Designing an antibody Fv against MmcQ

The target is the MmcQ protein from Gammaproteobacteria: MNTEQFFENIARQYGVSPDYPWKNTNACVFRHPNRKWFCVHMTVKNHQLGRAGDAEVDVVNVKARPETIGSLRSINGVLPAYHMNKEHWVSIVLQEIDTEILWQLVSDSHLLTA

The starting Fv and first reference, with its heavy chain (HC) and light chain (LC) each numbered sequentially: VH: QVQLVQSGAEVKKPGASVKVSCKAFGYTFTDHGMHWVRQAPGQGLEWVGWISSKSGRTNYAQKFQGRVTMTRDTSISTAYMELSRLRSDDTAVYYCARFNDTTLAWDIWGQGTMVTVSS VL: DIQMTQSPSSVSASVGDRVTIACRASESIGRFLNWYQQRPGKAPQLLIYAADNLESGVPSRFSGSGSGTDFTLTINSLQPEDFATYYCQQENRLPSTFGGGTKLEIK

Structure prediction before any mutation:
Amino acid sequence: MNTEQFFENIARQYGVSPDYPWKNTNACVFRHPNRKWFCVHMTVKNHQLGRAGDAEVDVVNVKARPETIGSLRSINGVLPAYHMNKEHWVSIVLQEIDTEILWQLVSDSHLLTA
Amino acid sequence: QVQLVQSGAEVKKPGASVKVSCKAFGYTFTDHGMHWVRQAPGQGLEWVGWISSKSGRTNYAQKFQGRVTMTRDTSISTAYMELSRLRSDDTAVYYCARFNDTTLAWDIWGQGTMVTVSS
Amino acid sequence: DIQMTQSPSSVSASVGDRVTIACRASESIGRFLNWYQQRPGKAPQLLIYAADNLESGVPSRFSGSGSGTDFTLTINSLQPEDFATYYCQQENRLPSTFGGGTKLEIK
């Protein structure tokens, strides 16, 4: 899934638009009506994720149950959280994740942050 | 142009296994996941499981865990569902359905495969 | 598992009538709700995705609405080809689950 498809579907499924709370960055957040974050999107380079090369990838951070973090990281495209608490969040590489799994993880994060 | 074509009807005895195929045409097979559902005669739709065409990762409904195996062969754009230890209440039409990763909906369905389990 | 309750289970209507079918989820599913039409002996066909988005090639007399737990499919000015069984489906969480169906019959 690419970033355009992700933004289209999060709007379609949750009725939310990206919020850009930081100047001089491409990072954005998706919020509940009560302003809590359930998803953070950013574009980063592979080496910032501890991977080889300078190619850009899109990362979506979602909250997960601490007891599931280890098993979630066994999924292709799921990494230790980038810039978020690694005990409560994971990073998802949009270009690598199975789309069905992506939306279940976003749905779980939405539930957990309600 | 975009379609899913399933293997033909099967008649099986209790305790046997069945393997249903689902061949994709007209799209890049690895771009979209595949769901399997069944419909017993005169009844509604029941989810059996899901396979990623890209990774081969699976998720099965709990009632089929240990009896169902889903696989795919990306070289021939084909998904498979195998159900073992068949019993008479497994008699149903089995459908494959494409999960469209753009719309998040099941937009293309196979024609269905009737599996009859009788003694 | 998320239970989907569909009503009515059957409805008799005439060509030209307006029909409304309801679907209720046991917990909030946002807008992760799809509607399917199934003609006798045929596979289901997608009508509506994400609660209110019409699938390509589906006539504009079909419409969907709702979010959260309560959803509606509306068919305006029924045509002969609309007599079928209709299913709602949630795709918010696995296992994906369907309503029990609504059989639409000619009066």

All structures and outcomes here are computed predictions, and none has been tested by experiment.

1. What happens on mutating LC Tyr49 to Trp, in the framework? Prediction: the mutation is expected to hurt a great deal. The tyrosine rests against target Arg12, on a helix. Tryptophan keeps that contact, but nearby LC Asn53 loses its own contact with the same arginine. The larger ring may disturb a closely fitted group of side chains, so being aromatic does not seem to be enough here.

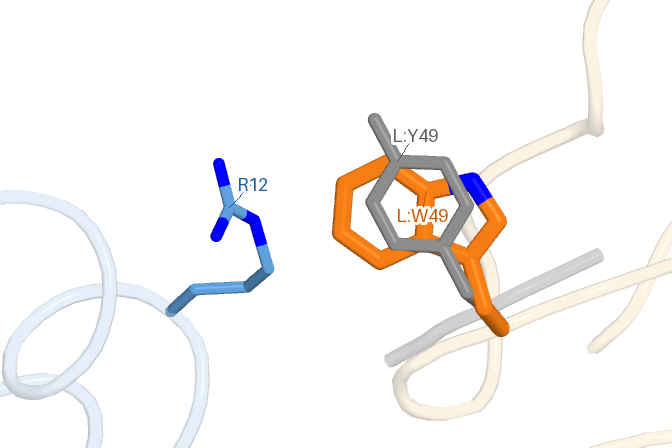
LC Tyr49 to Trp is shown beside target Arg12, with the old side chain in gray, the new one in orange and the target in blue. These views use one predicted model apiece and draw its polar contacts as dashes; the text counts only contacts that most of the models share.

2. How does the design respond to LC Arg93 to Tyr, in CDR-L3? Prediction: this candidate underperforms the reference in silico by a wide margin. The arginine forms a salt bridge with target Asp108, which a neutral tyrosine cannot reproduce. Losing a flexible, positive side chain beside that acid is a plausible cause, but the new complex cannot be modelled reliably enough to show what the ring does.

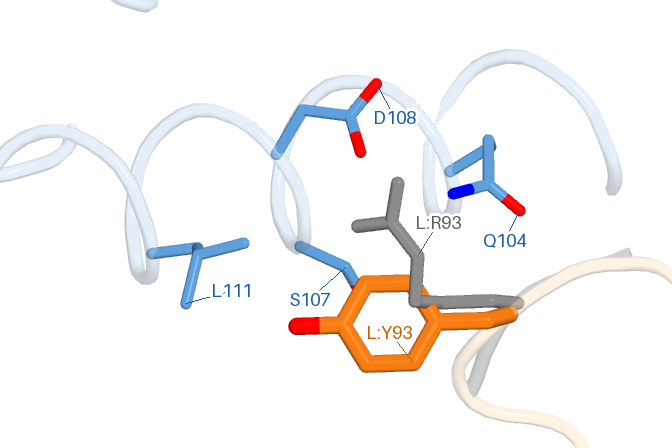
LC Arg93 to Tyr is shown with target Gln104, Ser107, Asp108 and Leu111.

3. What is the effect of LC Ala50 to Thr, in CDR-L2? Prediction: it is expected to be strongly deleterious. In the reference, the alanine's methyl group lies against target Arg12. Threonine branches right next to the backbone and adds a hydroxyl that needs a partner, so it may fit poorly in that space. This is an inference from the reference alone, since the candidate's placement on the target is uncertain.

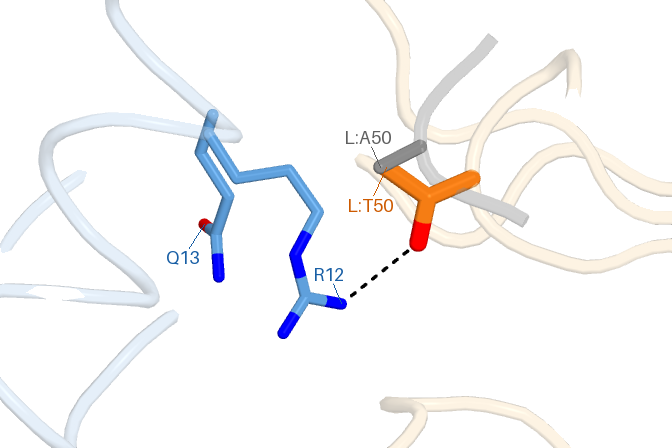
LC Ala50 to Thr is shown with target Arg12 and Gln13.

4. What about an aromatic ring at the same position, LC Ala50 to Tyr? Prediction: modelled affinity decreases sharply. The contact with target Arg12 goes, the tyrosine finds no consistent partner, and the Fv shifts on the target. HC Trp50 comes away from target Glu100, HC Ser55 loses its hydrogen bond to target Asp98, and HC Thr102 loses its backbone hydrogen bond to target Asn9. Taken with the threonine result, this suggests that LC position 50 has room only for a small side chain.

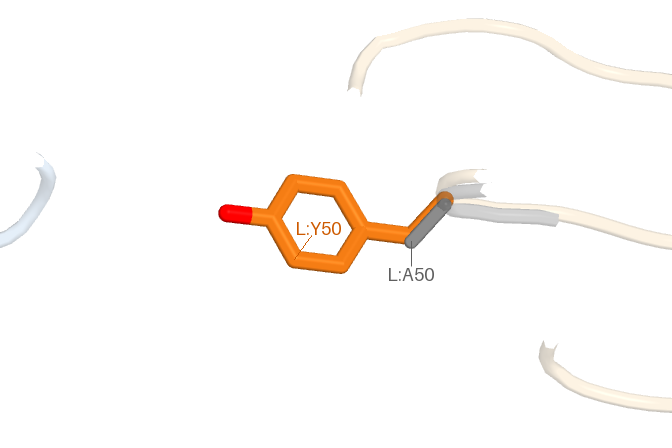
LC Ala50 to Tyr is shown with the reference overlaid on the candidate's pose and no target residue near enough to draw.

5. What comes of combining HC Leu104 to Lys, in CDR-H3, with LC Asn92 to His, in CDR-L3? Prediction: the pair is expected to be very harmful. In the reference, the leucine nestles against target Asn9, Gln13 and Trp103, while the asparagine hydrogen-bonds to target Ser107 through both backbone and side chain. The candidate sits differently on the target, with the lysine just grazing target Asn46 and Ala55 and the histidine making a backbone hydrogen bond to target Arg51. Burying a charge in the leucine's place is probably costly, but the mutations arrive together and neither can be blamed alone.

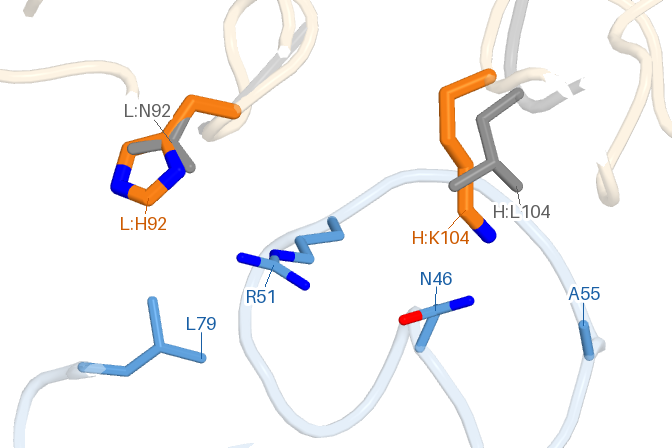
HC Leu104 to Lys and LC Asn92 to His are shown with target Asn46, Arg51, Ala55 and Leu79, the reference overlaid on the candidate's pose.

6. How does an exchange of rings in CDR-L1, LC Phe32 to His, fare? Prediction: it underperforms in silico. Phenylalanine lies against target Gln13, Tyr14 and Trp103 and makes a backbone hydrogen bond to that glutamine. Histidine still meets target Gln13 and Tyr14 and hydrogen-bonds to both, but the backbone bond and the tryptophan contact are gone. This partly aromatic patch may prefer a nonpolar ring, since new hydrogen bonds do not always repay the cost of taking a polar group out of water.

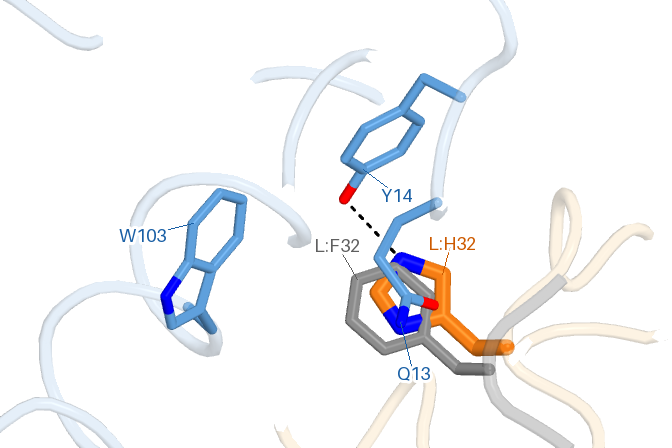
LC Phe32 to His is shown with target Gln13, Tyr14 and Trp103.

7. Back in the framework, what does LC Tyr49 to Leu do? Prediction: computed affinity falls steeply. Leucine is hydrophobic, but it lacks the flat face that tyrosine offers to target Arg12. No dependable structure emerges for this complex, so the leucine's contacts are unknown. With tryptophan also doing badly, the position seems to depend on tyrosine's particular size and shape.

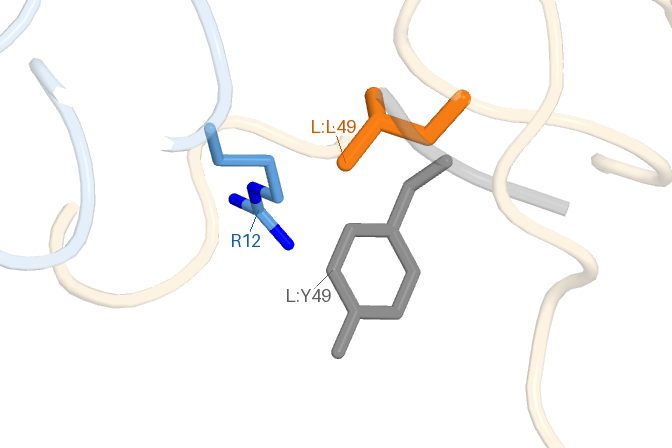
LC Tyr49 to Leu is shown beside target Arg12.

8. And what if the mutation is LC Tyr49 to Arg? Prediction: this too is expected to hurt badly. The ring against target Arg12 gives way to a positive charge close to that arginine's own. Elsewhere, HC Leu104 loses contact with target Gln13, and LC Phe32 loses both its backbone hydrogen bond to target Gln13 and its contact with target Trp103. Repulsion probably adds to the loss of fit that all the replacements of this tyrosine seem to share.

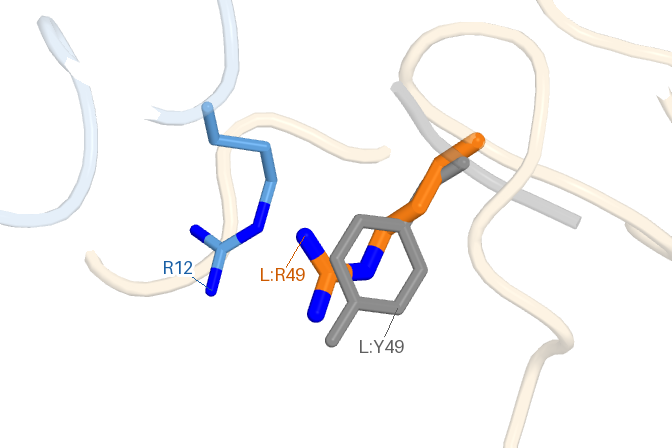
LC Tyr49 to Arg is shown beside target Arg12.

9. What follows from HC Leu104 to Gln, made on its own? Prediction: the mutation is expected to be deleterious. The leucine's contacts with target Asn9, Gln13 and Trp103 disappear as the Fv takes up another position, where the glutamine only brushes target Asn46. Both candidates with a polar residue here leave the original arrangement, which suggests that the nonpolar leucine helps to anchor it. The starting design is still the reference.

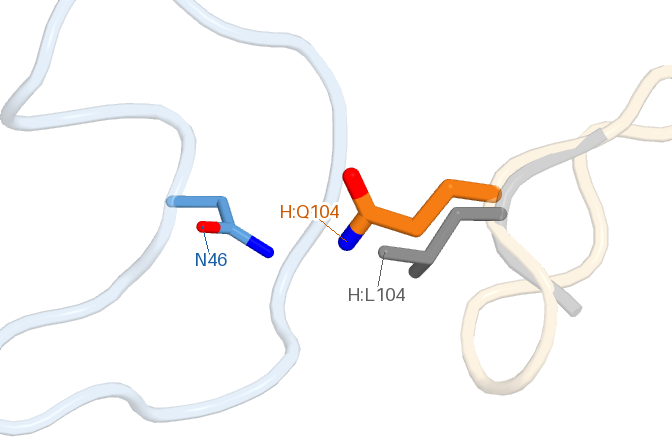
HC Leu104 to Gln is shown with target Asn46, the reference overlaid on the candidate's pose.

10. What is the result of trading one positive residue for another in CDR-H2, HC Arg57 to Lys? Prediction: modelled affinity increases, and this candidate becomes the reference. Arginine leans on target Ile75 and Ile101, whereas lysine keeps only the latter. LC Phe32 also loses touch with target Trp103, so that contact appears dispensable. The contacts do not explain the gain.

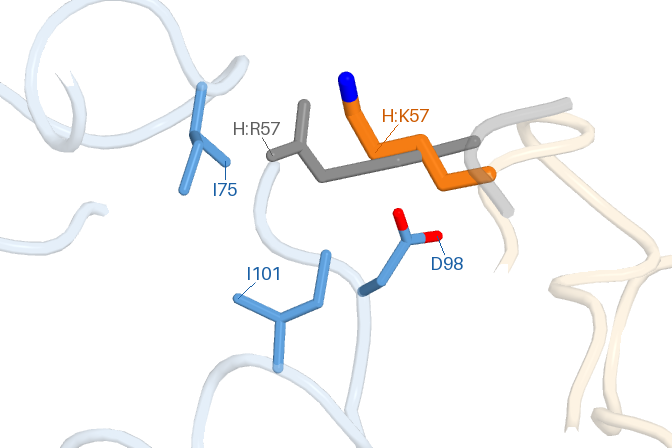
HC Arg57 to Lys is shown with target Ile75, Asp98 and Ile101.

11. How do HC Thr102 to Asn, in CDR-H3, and LC Asn92 to Tyr perform together? Prediction: the candidate outperforms the reference in silico, and both mutations are carried forward along with HC Lys57. HC position 102 keeps its backbone hydrogen bond to target Asn9, and LC position 92 keeps its own to target Ser107. The tyrosine also lies against target Ser107 and His110, and hydrogen-bonds to that histidine and to the backbone of target Ser107 and Leu111. Next door, LC Arg93 gains a contact with target Leu111. The ring's longer reach along this helix is a plausible source of the gain, though the paired change cannot assign the credit.

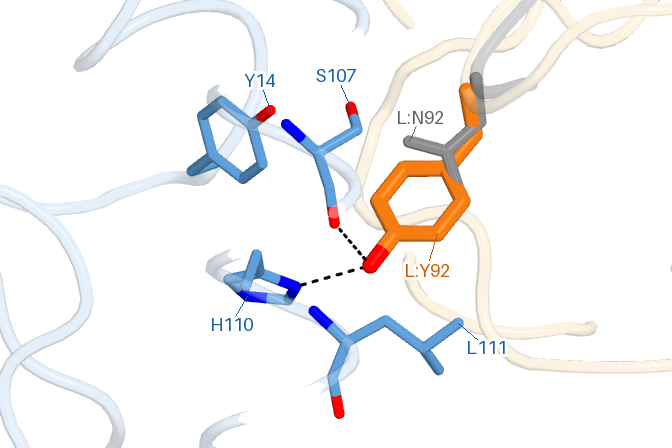
LC Asn92 to Tyr is shown with target Tyr14, Ser107, His110 and Leu111.

12. What does LC Gly30 to Pro do in CDR-L1? Prediction: it is expected to help, and the proline joins the reference. Glycine makes only a glancing contact with target Gln13. The proline ring settles against target Tyr14 and His110, spanning the two helices at the site. It probably supplies a nonpolar surface that suits those aromatic side chains, and it may also stiffen the loop so that less flexibility is lost on binding.

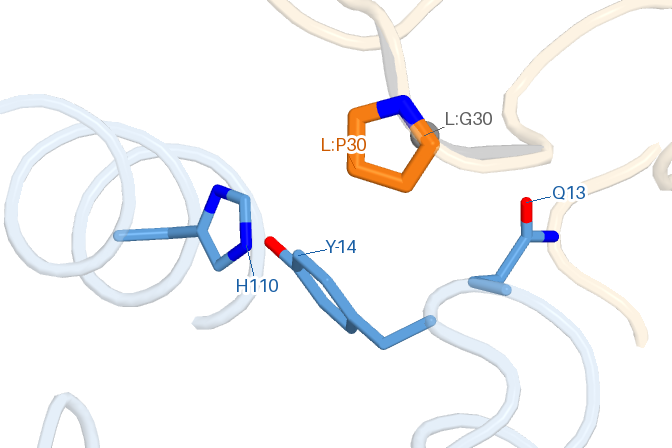
LC Gly30 to Pro is shown with target Gln13, Tyr14 and His110.

13. What happens with a smaller hydroxyl-bearing residue in CDR-L3, LC Tyr92 to Thr? Prediction: computed affinity decreases greatly, so the tyrosine stays. Threonine still hydrogen-bonds to target Ser107, but it gives up the ring's contacts with target Tyr14, Ser107 and His110 and the hydrogen bonds to target His110 and Leu111. LC Pro30 also comes away from target His110. HC Ser55 gains a hydrogen bond to target Asp98 and HC Phe99 a contact with target Thr99, apparently without making up the loss. This single mutation supports an important role for the tyrosine, while leaving the value of HC Asn102 open.

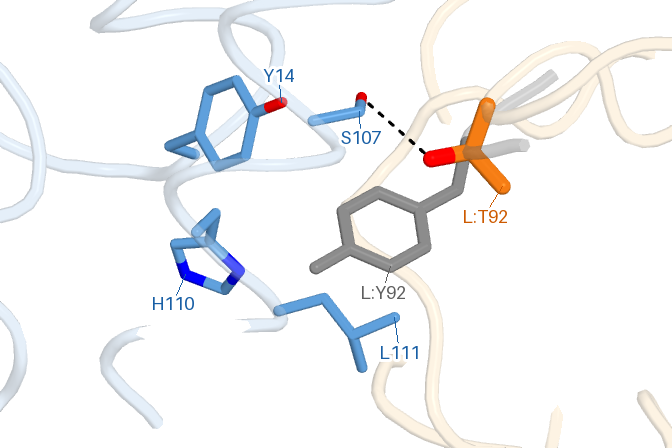
LC Tyr92 to Thr is shown with target Tyr14, Ser107, His110 and Leu111.

14. How does HC Gly33 to Phe, in CDR-H1, compare with the reference? Prediction: it is expected to be highly deleterious and is not kept. The glycine sits just within reach of target Glu100. A bulky nonpolar ring could crowd that acid or distort the loop, although the modelled complex is too uncertain to say which. A position with little target contact does not necessarily have room to spare.

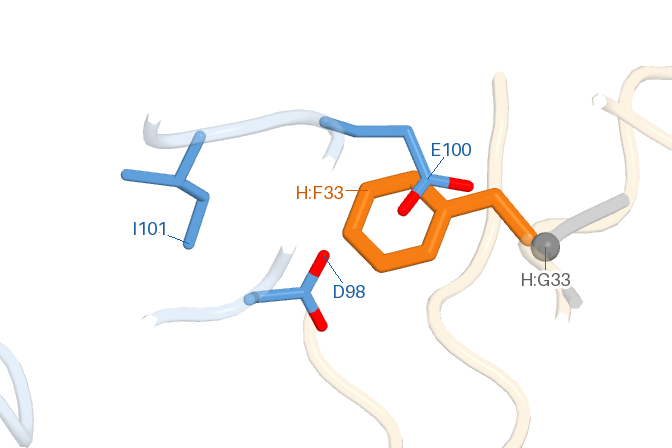
HC Gly33 to Phe is shown with target Asp98, Glu100 and Ile101, the candidate overlaid on the reference's pose.

15. What does a negative charge in CDR-H3, HC Thr103 to Asp, bring? Prediction: the mutation is expected to be about neutral, and the reference stands. Threonine and aspartate alike only skim target Asn9, Arg12 and Gln13. An acid near an arginine might suggest a salt bridge, but none appears, perhaps because the side chain is too far away or points elsewhere.

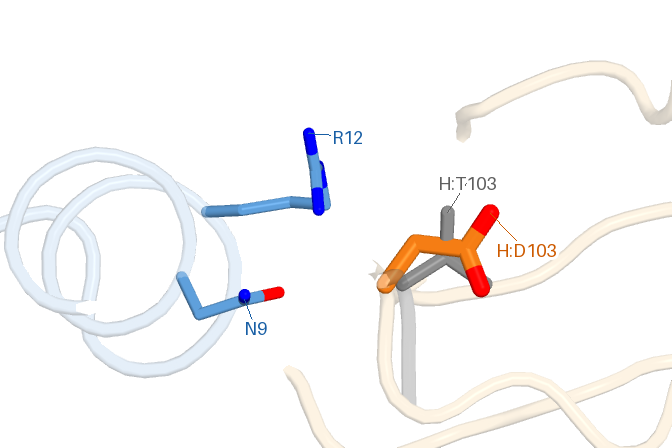
HC Thr103 to Asp is shown with target Asn9 and Arg12.

The best design overall is candidate 12, which carries HC Arg57 to Lys, HC Thr102 to Asn, LC Gly30 to Pro and LC Asn92 to Tyr. It far outperforms the starting design in silico, and its interface is modelled with confidence.

Its sequence is: VH: QVQLVQSGAEVKKPGASVKVSCKAFGYTFTDHGMHWVRQAPGQGLEWVGWISSKSGKTNYAQKFQGRVTMTRDTSISTAYMELSRLRSDDTAVYYCARFNDNTLAWDIWGQGTMVTVSS VL: DIQMTQSPSSVSASVGDRVTIACRASESIPRFLNWYQQRPGKAPQLLIYAADNLESGVPSRFSGSGSGTDFTLTINSLQPEDFATYYCQQEYRLPSTFGGGTKLEIK

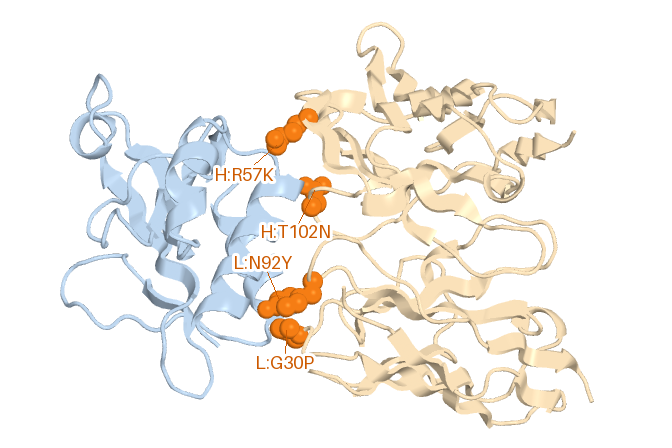
The whole final complex is shown with the target in pale blue, the binder in pale orange and the side chains that differ from the start as orange spheres.

Against MmcQ, the predictions favor a binder that fits closely across two helices. Where target Tyr14 and His110 come together, they favor rings: proline at LC 30, and tyrosine at LC 92, which adds hydrogen bonds along the stretch from target Ser107 to Leu111. Around target Gln13, they favor the nonpolar LC Phe32 and HC Leu104, alongside LC Arg31 bonding to the target's backbone. Target Arg12 is best served by tyrosine at LC 49 and a small alanine at LC 50, with LC Asn53 beside them. Arginine is preferred to tyrosine at LC 93, although in the final model it rests on target Leu111 without its original salt bridge.

The HC covers target Asp98 to Ile101 through its Trp50, Ser52, Lys57, Phe99 and Asp101. Of these, only position 57 is varied, and lysine is preferred to arginine there. HC Asn102 hydrogen-bonds to target Gln5 and Asn9, though its separate contribution is unknown, and HC 103 accepts threonine or aspartate. The predictions argue against added bulk at LC 50 or HC 33, polar residues at LC 32 or HC 104, a short side chain at LC 92, and a larger, aliphatic or positively charged replacement for LC Tyr49.